Reading the interface of a minibinder for a DUF3805 protein

An isoleucine sits on a loop of the target, a hydrophobic side chain flanked by aspartates and serines. The target is a DUF3805 domain-containing protein from Eubacteriales, and our starting binder, 63 residues with three helices, lies across that loop.

Target sequence: MLLKNENASIRLDFVSYEFPETEYGMDEYDKNWLQLRCTWVDEDGYTHKDSNACLLAQELAGMNAGLKVLAAGIKDRYDCDFISSDLSLFAWAEGELFRVYISFYLPNTMDGDDTAELNCTLTGPELKALIEDLDQACARFPERK

Starting binder: SYEDIFSRIDVKARRAAYEKLSTRRLRRILRQLQRRAARHGAPERRIIHIAILESILAERRRQ

Backbone model:
């Protein structure tokens, strides 16, 4: 998924489950961690790349469902409640537009910019395109039972 | 009062969610929250989450 404003961008790629489904000793939730790859172009034009296994497959599905409810006008906001706290996403309706805040923790950062952050504004069609990207990610990474 | 009720509900729900995770994952989450608290300060929500994680991990060590 790609979010951008006039000065910066954050791309999150849903890469894989962190662990193979057949790994022994894995509990109900540990088999559902997804490795995300973040590519962040900051306001100064520097590119930061890092990976973090910080989102459960069921949390991806919940975010997609919440964004669909927002896009349909059923609710006026979506607030994440992700268990790792390394990814945050908040979205809300503002007139016919949608405001989005996203943050992503970069665990291998050696210097002070260890958190990718972005505020952007989406049109209805742009939010629907985002949801279509998340639909594809949900199809690739269903909750393992 | 009213805010106290909402705070207790949030803590109970968050603890229940953490209890579903492995000890290894809880330690990873705790370390990252502590690192961010050291770098950026610790808002009340972060302090509460750290306290819950420390409580669960201490309880698991005794078992």
């Amino acid at each position: 998924m790609l979010l951008k404003n006039e000065n910066a961008s954050i791309r999150l790629d849903f890469v894989s489950y962190e662990f193979p489904e057949t790994e022994y000793g894995m509990d109900e939730y540990d088999k559902n961690w997804l490795q995300l790859r973040c590519t962040w172009v900051d306001e100064d034009g520097y590119t930061h790349k890092d990976s973090n296994a910080c989102l459960l497959a069921q949390e991806l599905a919940g975010m997609n469902a919440g964004l669909k409810v927002l896009a349909a006008g059923i609710k006026d906001r979506y607030d994440c409640d992700f268990i790792s706290s390394d990814l945050s996403l908040f979205a809300w309706a503002e007139g016919e537009l949608f405001r989005v805040y996203i943050s992503f923790y970069l665990p291998n950062t050696m210097d002070g910019d260890d958190t990718a952050e972005l505020n952007c504004t989406l049109t209805g069609p742009e939010l629907k395109a985002l949801i279509e990207d998340l639909d594809q990610a949900c199809a690739r990474f269903p909750e393992r039972k | 009062s009213y805010e106290d009720i909402f705070s207790r509900i949030d803590v109970k729900a968050r603890r229940a969610a953490y209890e579903k995770l492995s000890t290894r994952r809880l330690r990873r989450i705790l370390r990252q929250l502590q690192r961010r608290a050291a770098r950026h300060g610790a808002p009340e929500r972060r302090i509460i989450h750290i306290a819950i994680l420390e409580s669960i991990l201490a309880e698991r060590r005794r078992q």

Every structure here is computed, and so is every verdict on binding; nothing is measured. Each step makes substitutions in the best binder so far, which we call the baseline.

Step 1. Problem: Binder K20 hydrogen-bonds to and rests on target Y29, while binder L21 nestles among target Y29, W33 and I83. Do K20M and L21H disrupt association? Solution: Yes, predicted association is disrupted, and the baseline stays. Neither new residue holds a steady contact, and the binder sits differently. Polar histidine may suit that hydrophobic patch poorly, but either substitution could be responsible.

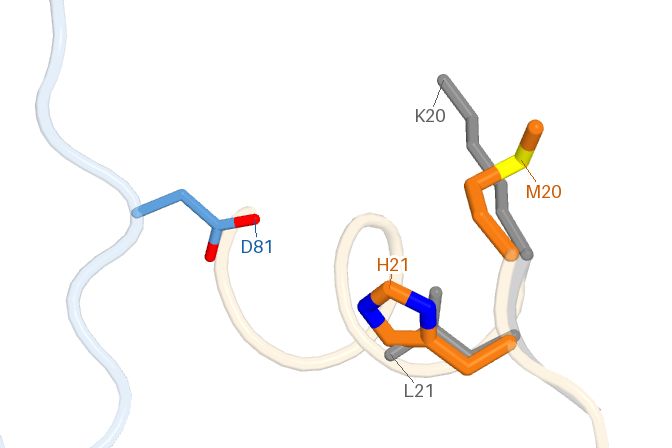
L21H and K20M with target D81, the old binder laid onto the new pose, with old side chains gray, new ones orange and target residues blue. Throughout, dashed lines are the polar contacts of just the one model drawn; the text counts only contacts that most of the models share.

Step 2. Problem: Binder H49, in helix 3, only grazes target S85. Tighter or looser binding after H49K? Solution: Much tighter, by prediction, and this becomes the baseline. K49 hydrogen-bonds to target S85. Binder Q32 gains a hydrogen bond to target D86, and binder R35 to the target backbone at P107 and T109. A longer, more flexible side chain may let the binder settle against this acidic loop.

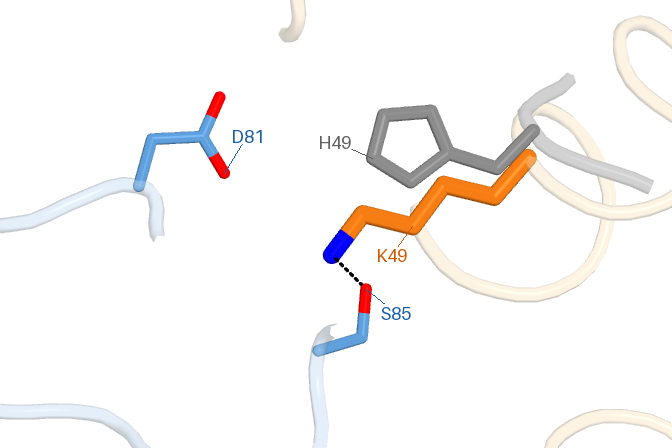
H49K with target D81 and S85.

Step 3. Problem: Binder D4 has no steady partner, while Y18 in helix 1 leans on target I83. Evaluate the effect of D4L and Y18A on affinity. Solution: Predicted affinity falls sharply, so we keep the baseline. The variant cannot be placed reliably on the target. Losing the ring that covers the isoleucine is a plausible cause, although the pair does not isolate it.

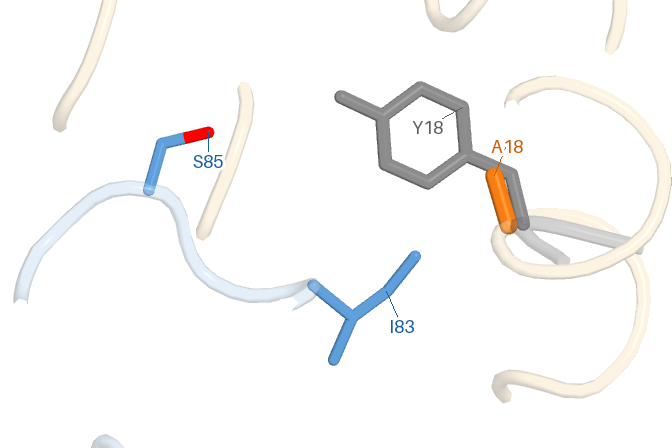
Y18A with target I83 and S85, the variant laid onto the earlier pose.

Step 4. Problem: S1, at the binder's tip, makes no lasting contact. Can you tell me whether the S1R variant binds less or more avidly than the baseline? Solution: About equally avidly in the model, and we keep serine. Arginine finds no steady partner either, so extra positive charge alone seems to offer little.

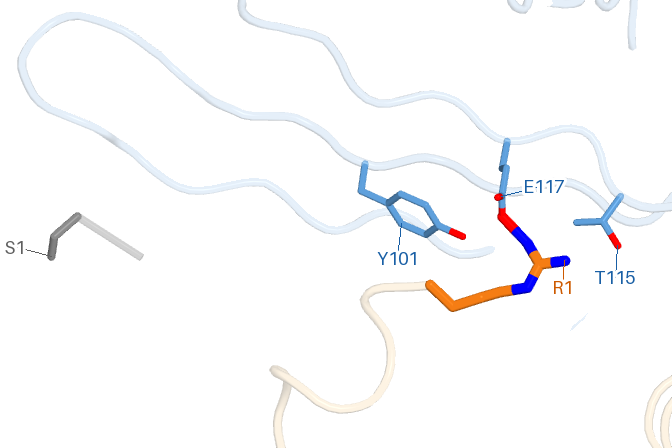
S1R with target Y101, T115 and E117, the old binder laid onto the new pose.

Step 5. Problem: Binder Y2 brushes target W92. Binder R25, in helix 2, forms a salt bridge with target E18, lies against W33 and hydrogen-bonds to the A53 backbone. Do Y2F and R25K disrupt association? Solution: Yes, severely, by prediction, and neither is kept. Yet K25 retains all those interactions, and F2 packs against target W92, Y101 and N119. Binder R28 loses its bridge to target E18, and binder Q32 its bond to target D86. Contacts at the substituted positions do not explain the drop.

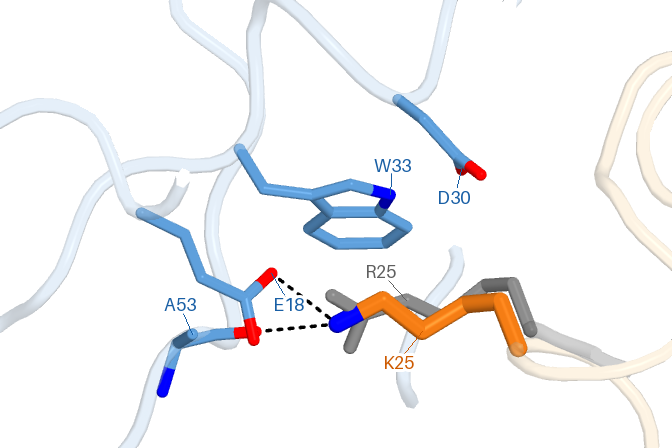
R25K with target E18, D30, W33 and A53.

Step 6. Problem: Binder R24 forms a salt bridge with target D30, and its neighbour R25 engages target E18, W33 and A53. Tighter or looser after R24K and R25Y? Solution: Looser, as modelled, and the baseline stands. K24 merely skims target F19. Y25 hydrogen-bonds to target E18 and lies against F19, D30 and W33. The aromatic packing apparently cannot repay the lost salt bridges.

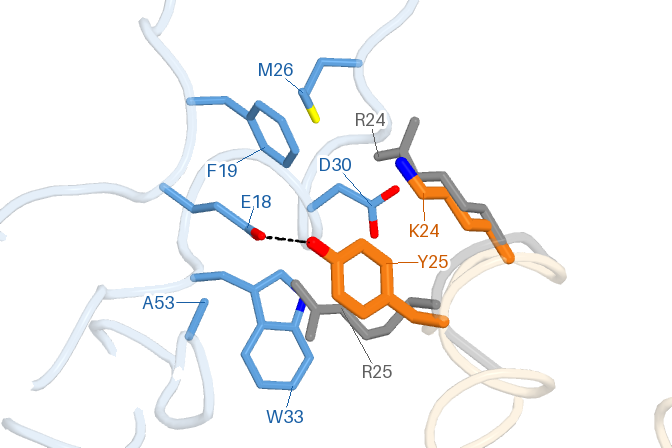
R25Y and R24K with target E18, F19, D30 and W33.

Step 7. Problem: Binder R14, in helix 1, hydrogen-bonds to target S85 and the backbone of D81, F82 and I83, while pairing with the charge of D81 and resting on I83. What does R14K do to affinity? Solution: Computed affinity decreases, so arginine stays. Lysine keeps only the salt bridge. Its single amino group probably cannot replace a guanidinium that donates hydrogen bonds in several directions.

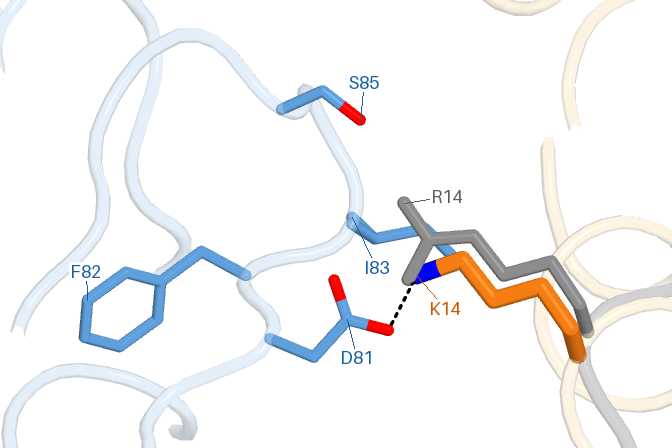
R14K with target D81, F82, I83 and S85.

Step 8. Problem: Binder R28, in helix 2, forms a salt bridge with target E18 and a hydrogen bond with N52. Does the R28H variant bind less or more avidly? Solution: Less avidly, the prediction says, and it is set aside. H28 has no steady contact, and binder S22 loses its bond to target D30. Histidine is likely too short, and too seldom charged, to do arginine's work.

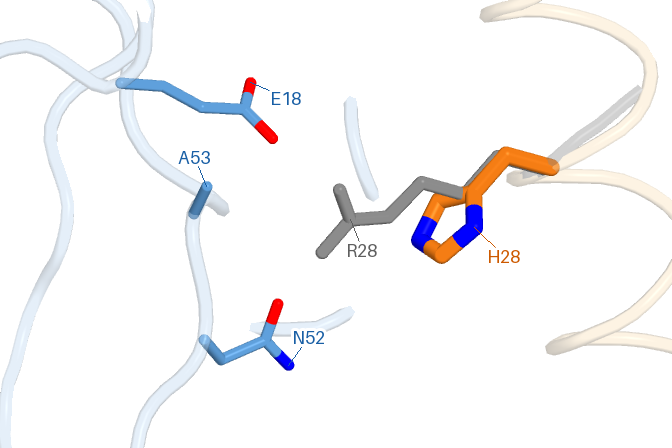
R28H with target E18, N52 and A53.

Step 9. Problem: D4, in the binder's opening loop, has no regular contact with the target. Does D4N disrupt association? Solution: No, predicted association is essentially unaffected, and the baseline is unchanged. N4 is also unengaged, though binder F6 now touches target D79. The charge seems dispensable, which turns suspicion in step 3 toward Y18A.

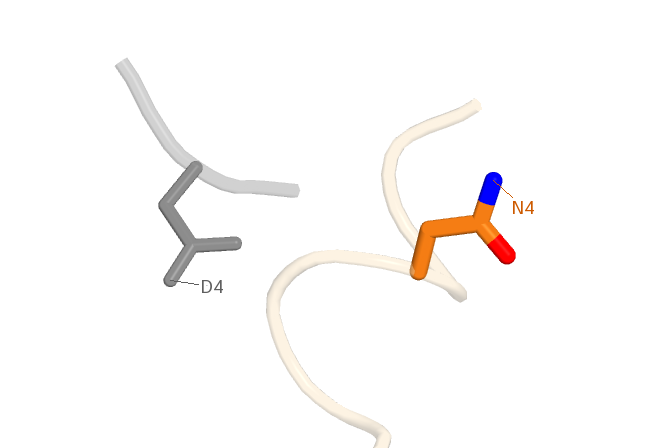
D4N, the old binder laid onto the new pose, with no target residue close enough to draw.

Step 10. Problem: Binder E3, in the same loop, also lacks a stable partner. Tighter or looser after E3R? Solution: Neither, really, in the model, so E3 remains. R3 makes no lasting contact. Even a charge reversal seems to matter little this far from the target.

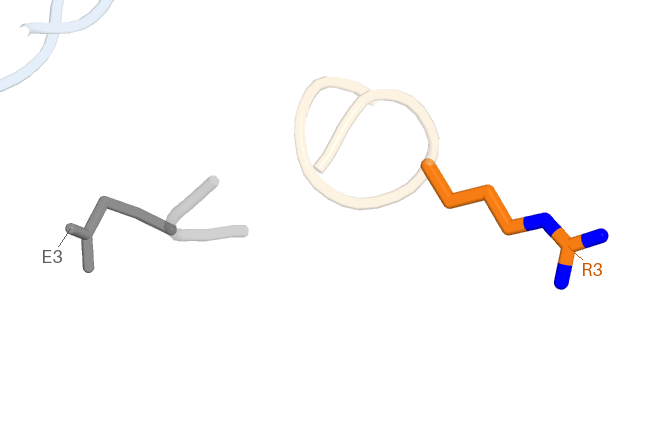
E3R, the old binder laid onto the new pose, with no target residue near enough to show.

Step 11. Problem: Binder A17, in helix 1, just reaches target I83, and binder K49 hydrogen-bonds to target S85. Evaluate A17V with K49S. Solution: Expected affinity decreases greatly, and both are dropped. V17 packs against target Y29 and I83, but S49 has no steady contact. Serine may be too short, or valine may crowd the patch; we cannot separate the two.

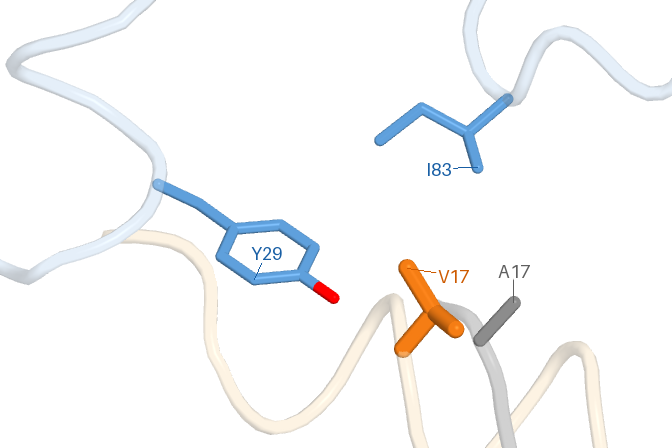
A17V with target Y29 and I83.

Step 12. Problem: Binder A17 lightly touches target I83. Binder Q32, in helix 2, hydrogen-bonds to target D86 and rests on Y105. Does the variant with A17G and Q32H bind less or more avidly? Solution: More avidly, by prediction, and both enter the baseline. G17 still only grazes target I83. H32 keeps glutamine's interactions and also packs against target D86. Binder R28 gains a bond to the target's A53 backbone, while binder R35 loses those to target Y105 and T109. The ring may fit more snugly, but glycine could equally contribute.

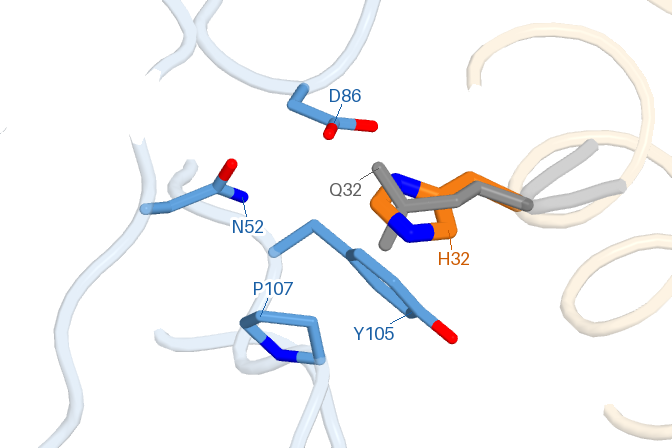
Q32H with target N52, D86, Y105 and P107.

Step 13. Problem: Binder R25 still joins target E18, W33 and the A53 backbone. Does R25K alone disrupt association? Solution: Yes, predicted association is badly disrupted, and R25 stays. Lysine keeps the salt bridge and packing but loses the backbone bond, and binder S22 and R24 lose their bonds to target D30. Since that backbone bond survives in step 5, it cannot be the whole explanation. Arginine's broad, flat tip may help seat this end of helix 2.

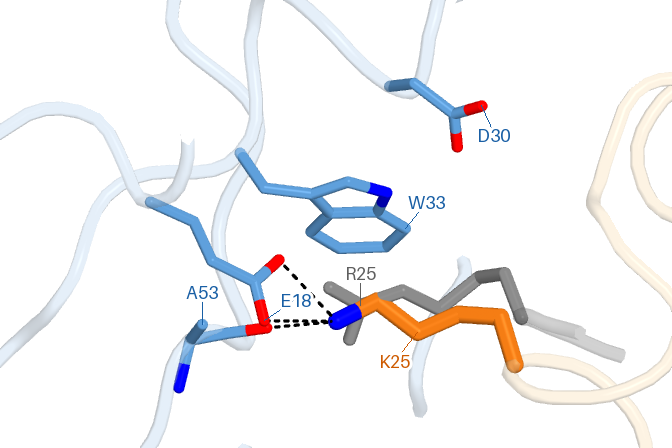
R25K with target E18, D30, W33 and A53.

Step 14. Problem: Binder R35, in helix 2, hydrogen-bonds to the target backbone at P107. Tighter or looser after R35Q? Solution: Neither, as computed, and we retain arginine. Q35 bonds to target Y105 instead, and binder H40 settles against target G112. One polar contact appears to stand in for another, with no need for a charge.

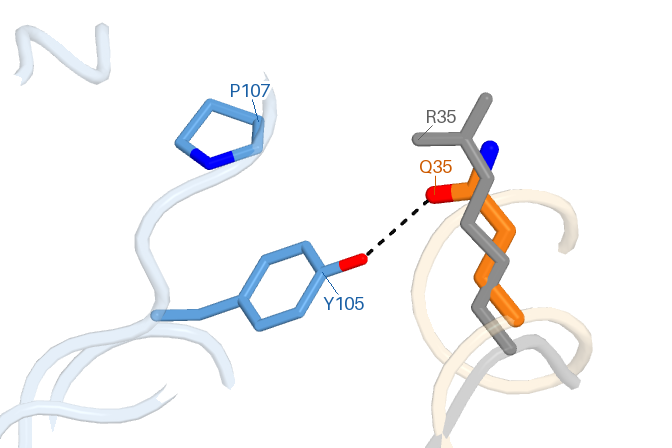
R35Q with target Y105 and P107.

Step 15. Problem: Binder Y2 now lies against target Y101 and N119, hydrogen-bonding to the latter, while binder R25 holds target E18, W33 and A53. Evaluate Y2F and R25K on this baseline. Solution: Modelled affinity drops steeply, and neither is carried forward. F2 has no steady contact, K25 keeps only its packing against target W33, and binder S22 and R24 again lose their bonds to target D30. Step 13 suggests that R25K suffices for the loss, leaving the effect of Y2F unknown.

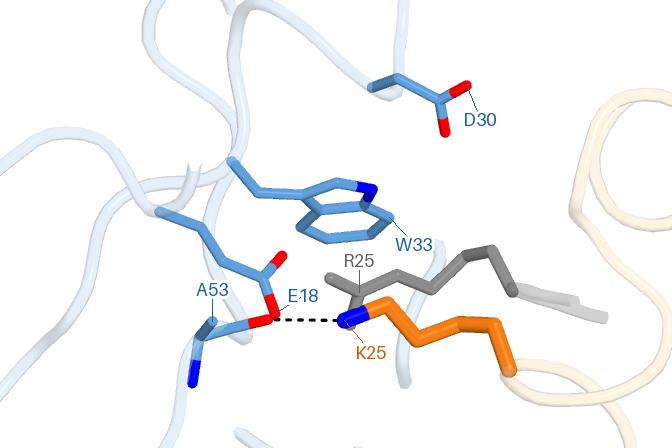
R25K with target E18, D30, W33 and A53.

Step 16. Problem: Binder I9, in the opening loop, has no steady partner, while binder K49 forms a salt bridge with target D81 and a hydrogen bond with S85. Would you expect less or more avid binding with I9L and K49M? Solution: Predicted binding is about equally avid, and the baseline holds. L9 stays unengaged and M49 only brushes target S85, while binder R24 gains a bridge to target E18. Unless these other changes compensate, the benefit in step 2 may owe more to a flexible chain replacing histidine than to lysine's polar contacts.

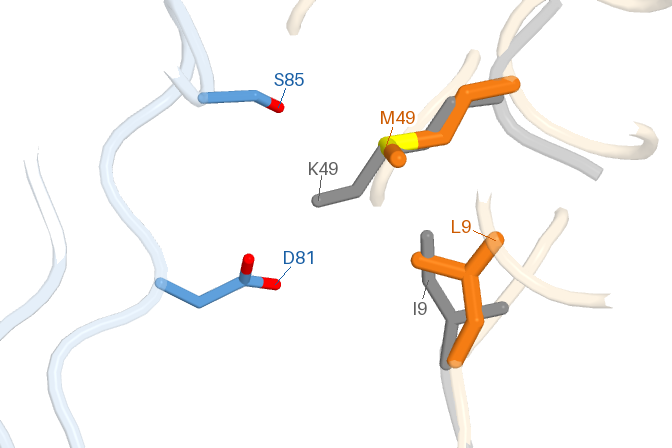
K49M and I9L with target D81 and S85.

Step 17. Problem: Binder K20, at the end of helix 1, lies against target Y29. Does K20P disrupt association? Solution: Yes, drastically in the prediction, and lysine is retained. No dependable bound arrangement emerges. Proline lacks a backbone amide hydrogen and restricts the chain, so it may distort the turn that presents binder L21 and S22.

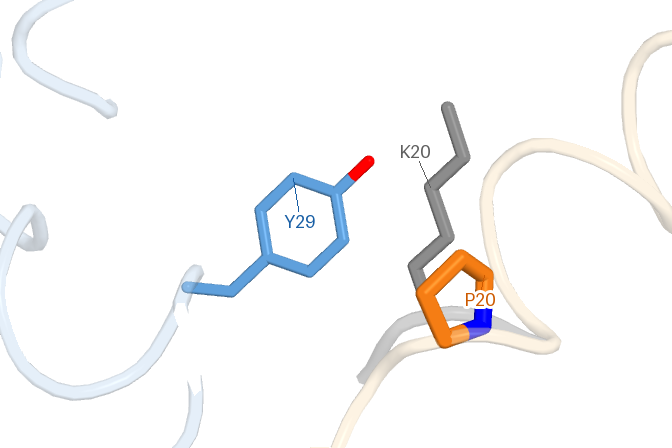
K20P with target Y29.

The best design overall is the baseline from step 12, carrying A17G, Q32H and H49K. It is predicted to bind far better than the start, with a confidently modelled interface.

Final binder: SYEDIFSRIDVKARRAGYEKLSTRRLRRILRHLQRRAARHGAPERRIIKIAILESILAERRRQ

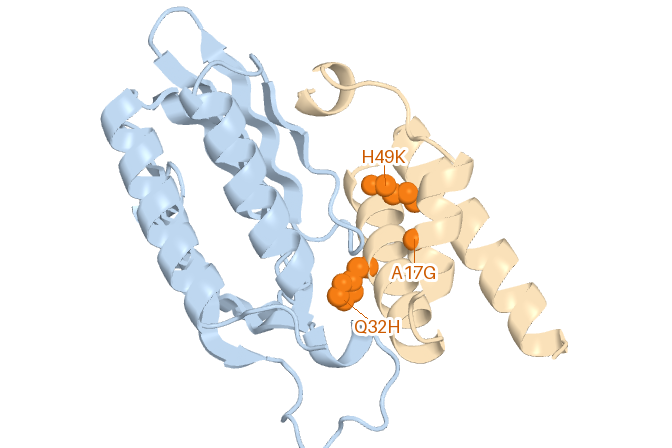
The final complex, target pale blue and binder pale orange, with side chains that differ from the start as orange spheres.

What, then, does this target want? The predictions favor a binder that meets its acidic residues and exposed backbone with arginine: at position 14 for the target's D81 loop, at 25 for target E18, W33 and A53, and at 28 for target N52 and A53. Charge alone seems insufficient, since lysine falls short at 14 and far short at 25. They also favor keeping binder Y18 and L21 against target I83, and binder R24 opposite target D30, although that evidence comes from paired substitutions.

At binder position 49, the predictions favor a long, flexible side chain, with lysine the best supported and methionine apparently tolerated. Histidine at 32 and glycine at 17 are favored as a pair. Binder R36, R39 and R45 form further salt bridges whose worth is untested, while positions 1, 3, 4 and 35 tolerate the single substitutions tried. The predictions argue against proline at 20, against trimming the hydrophobic cover over target I83, and against giving up an arginine that ties target side chains and backbone together.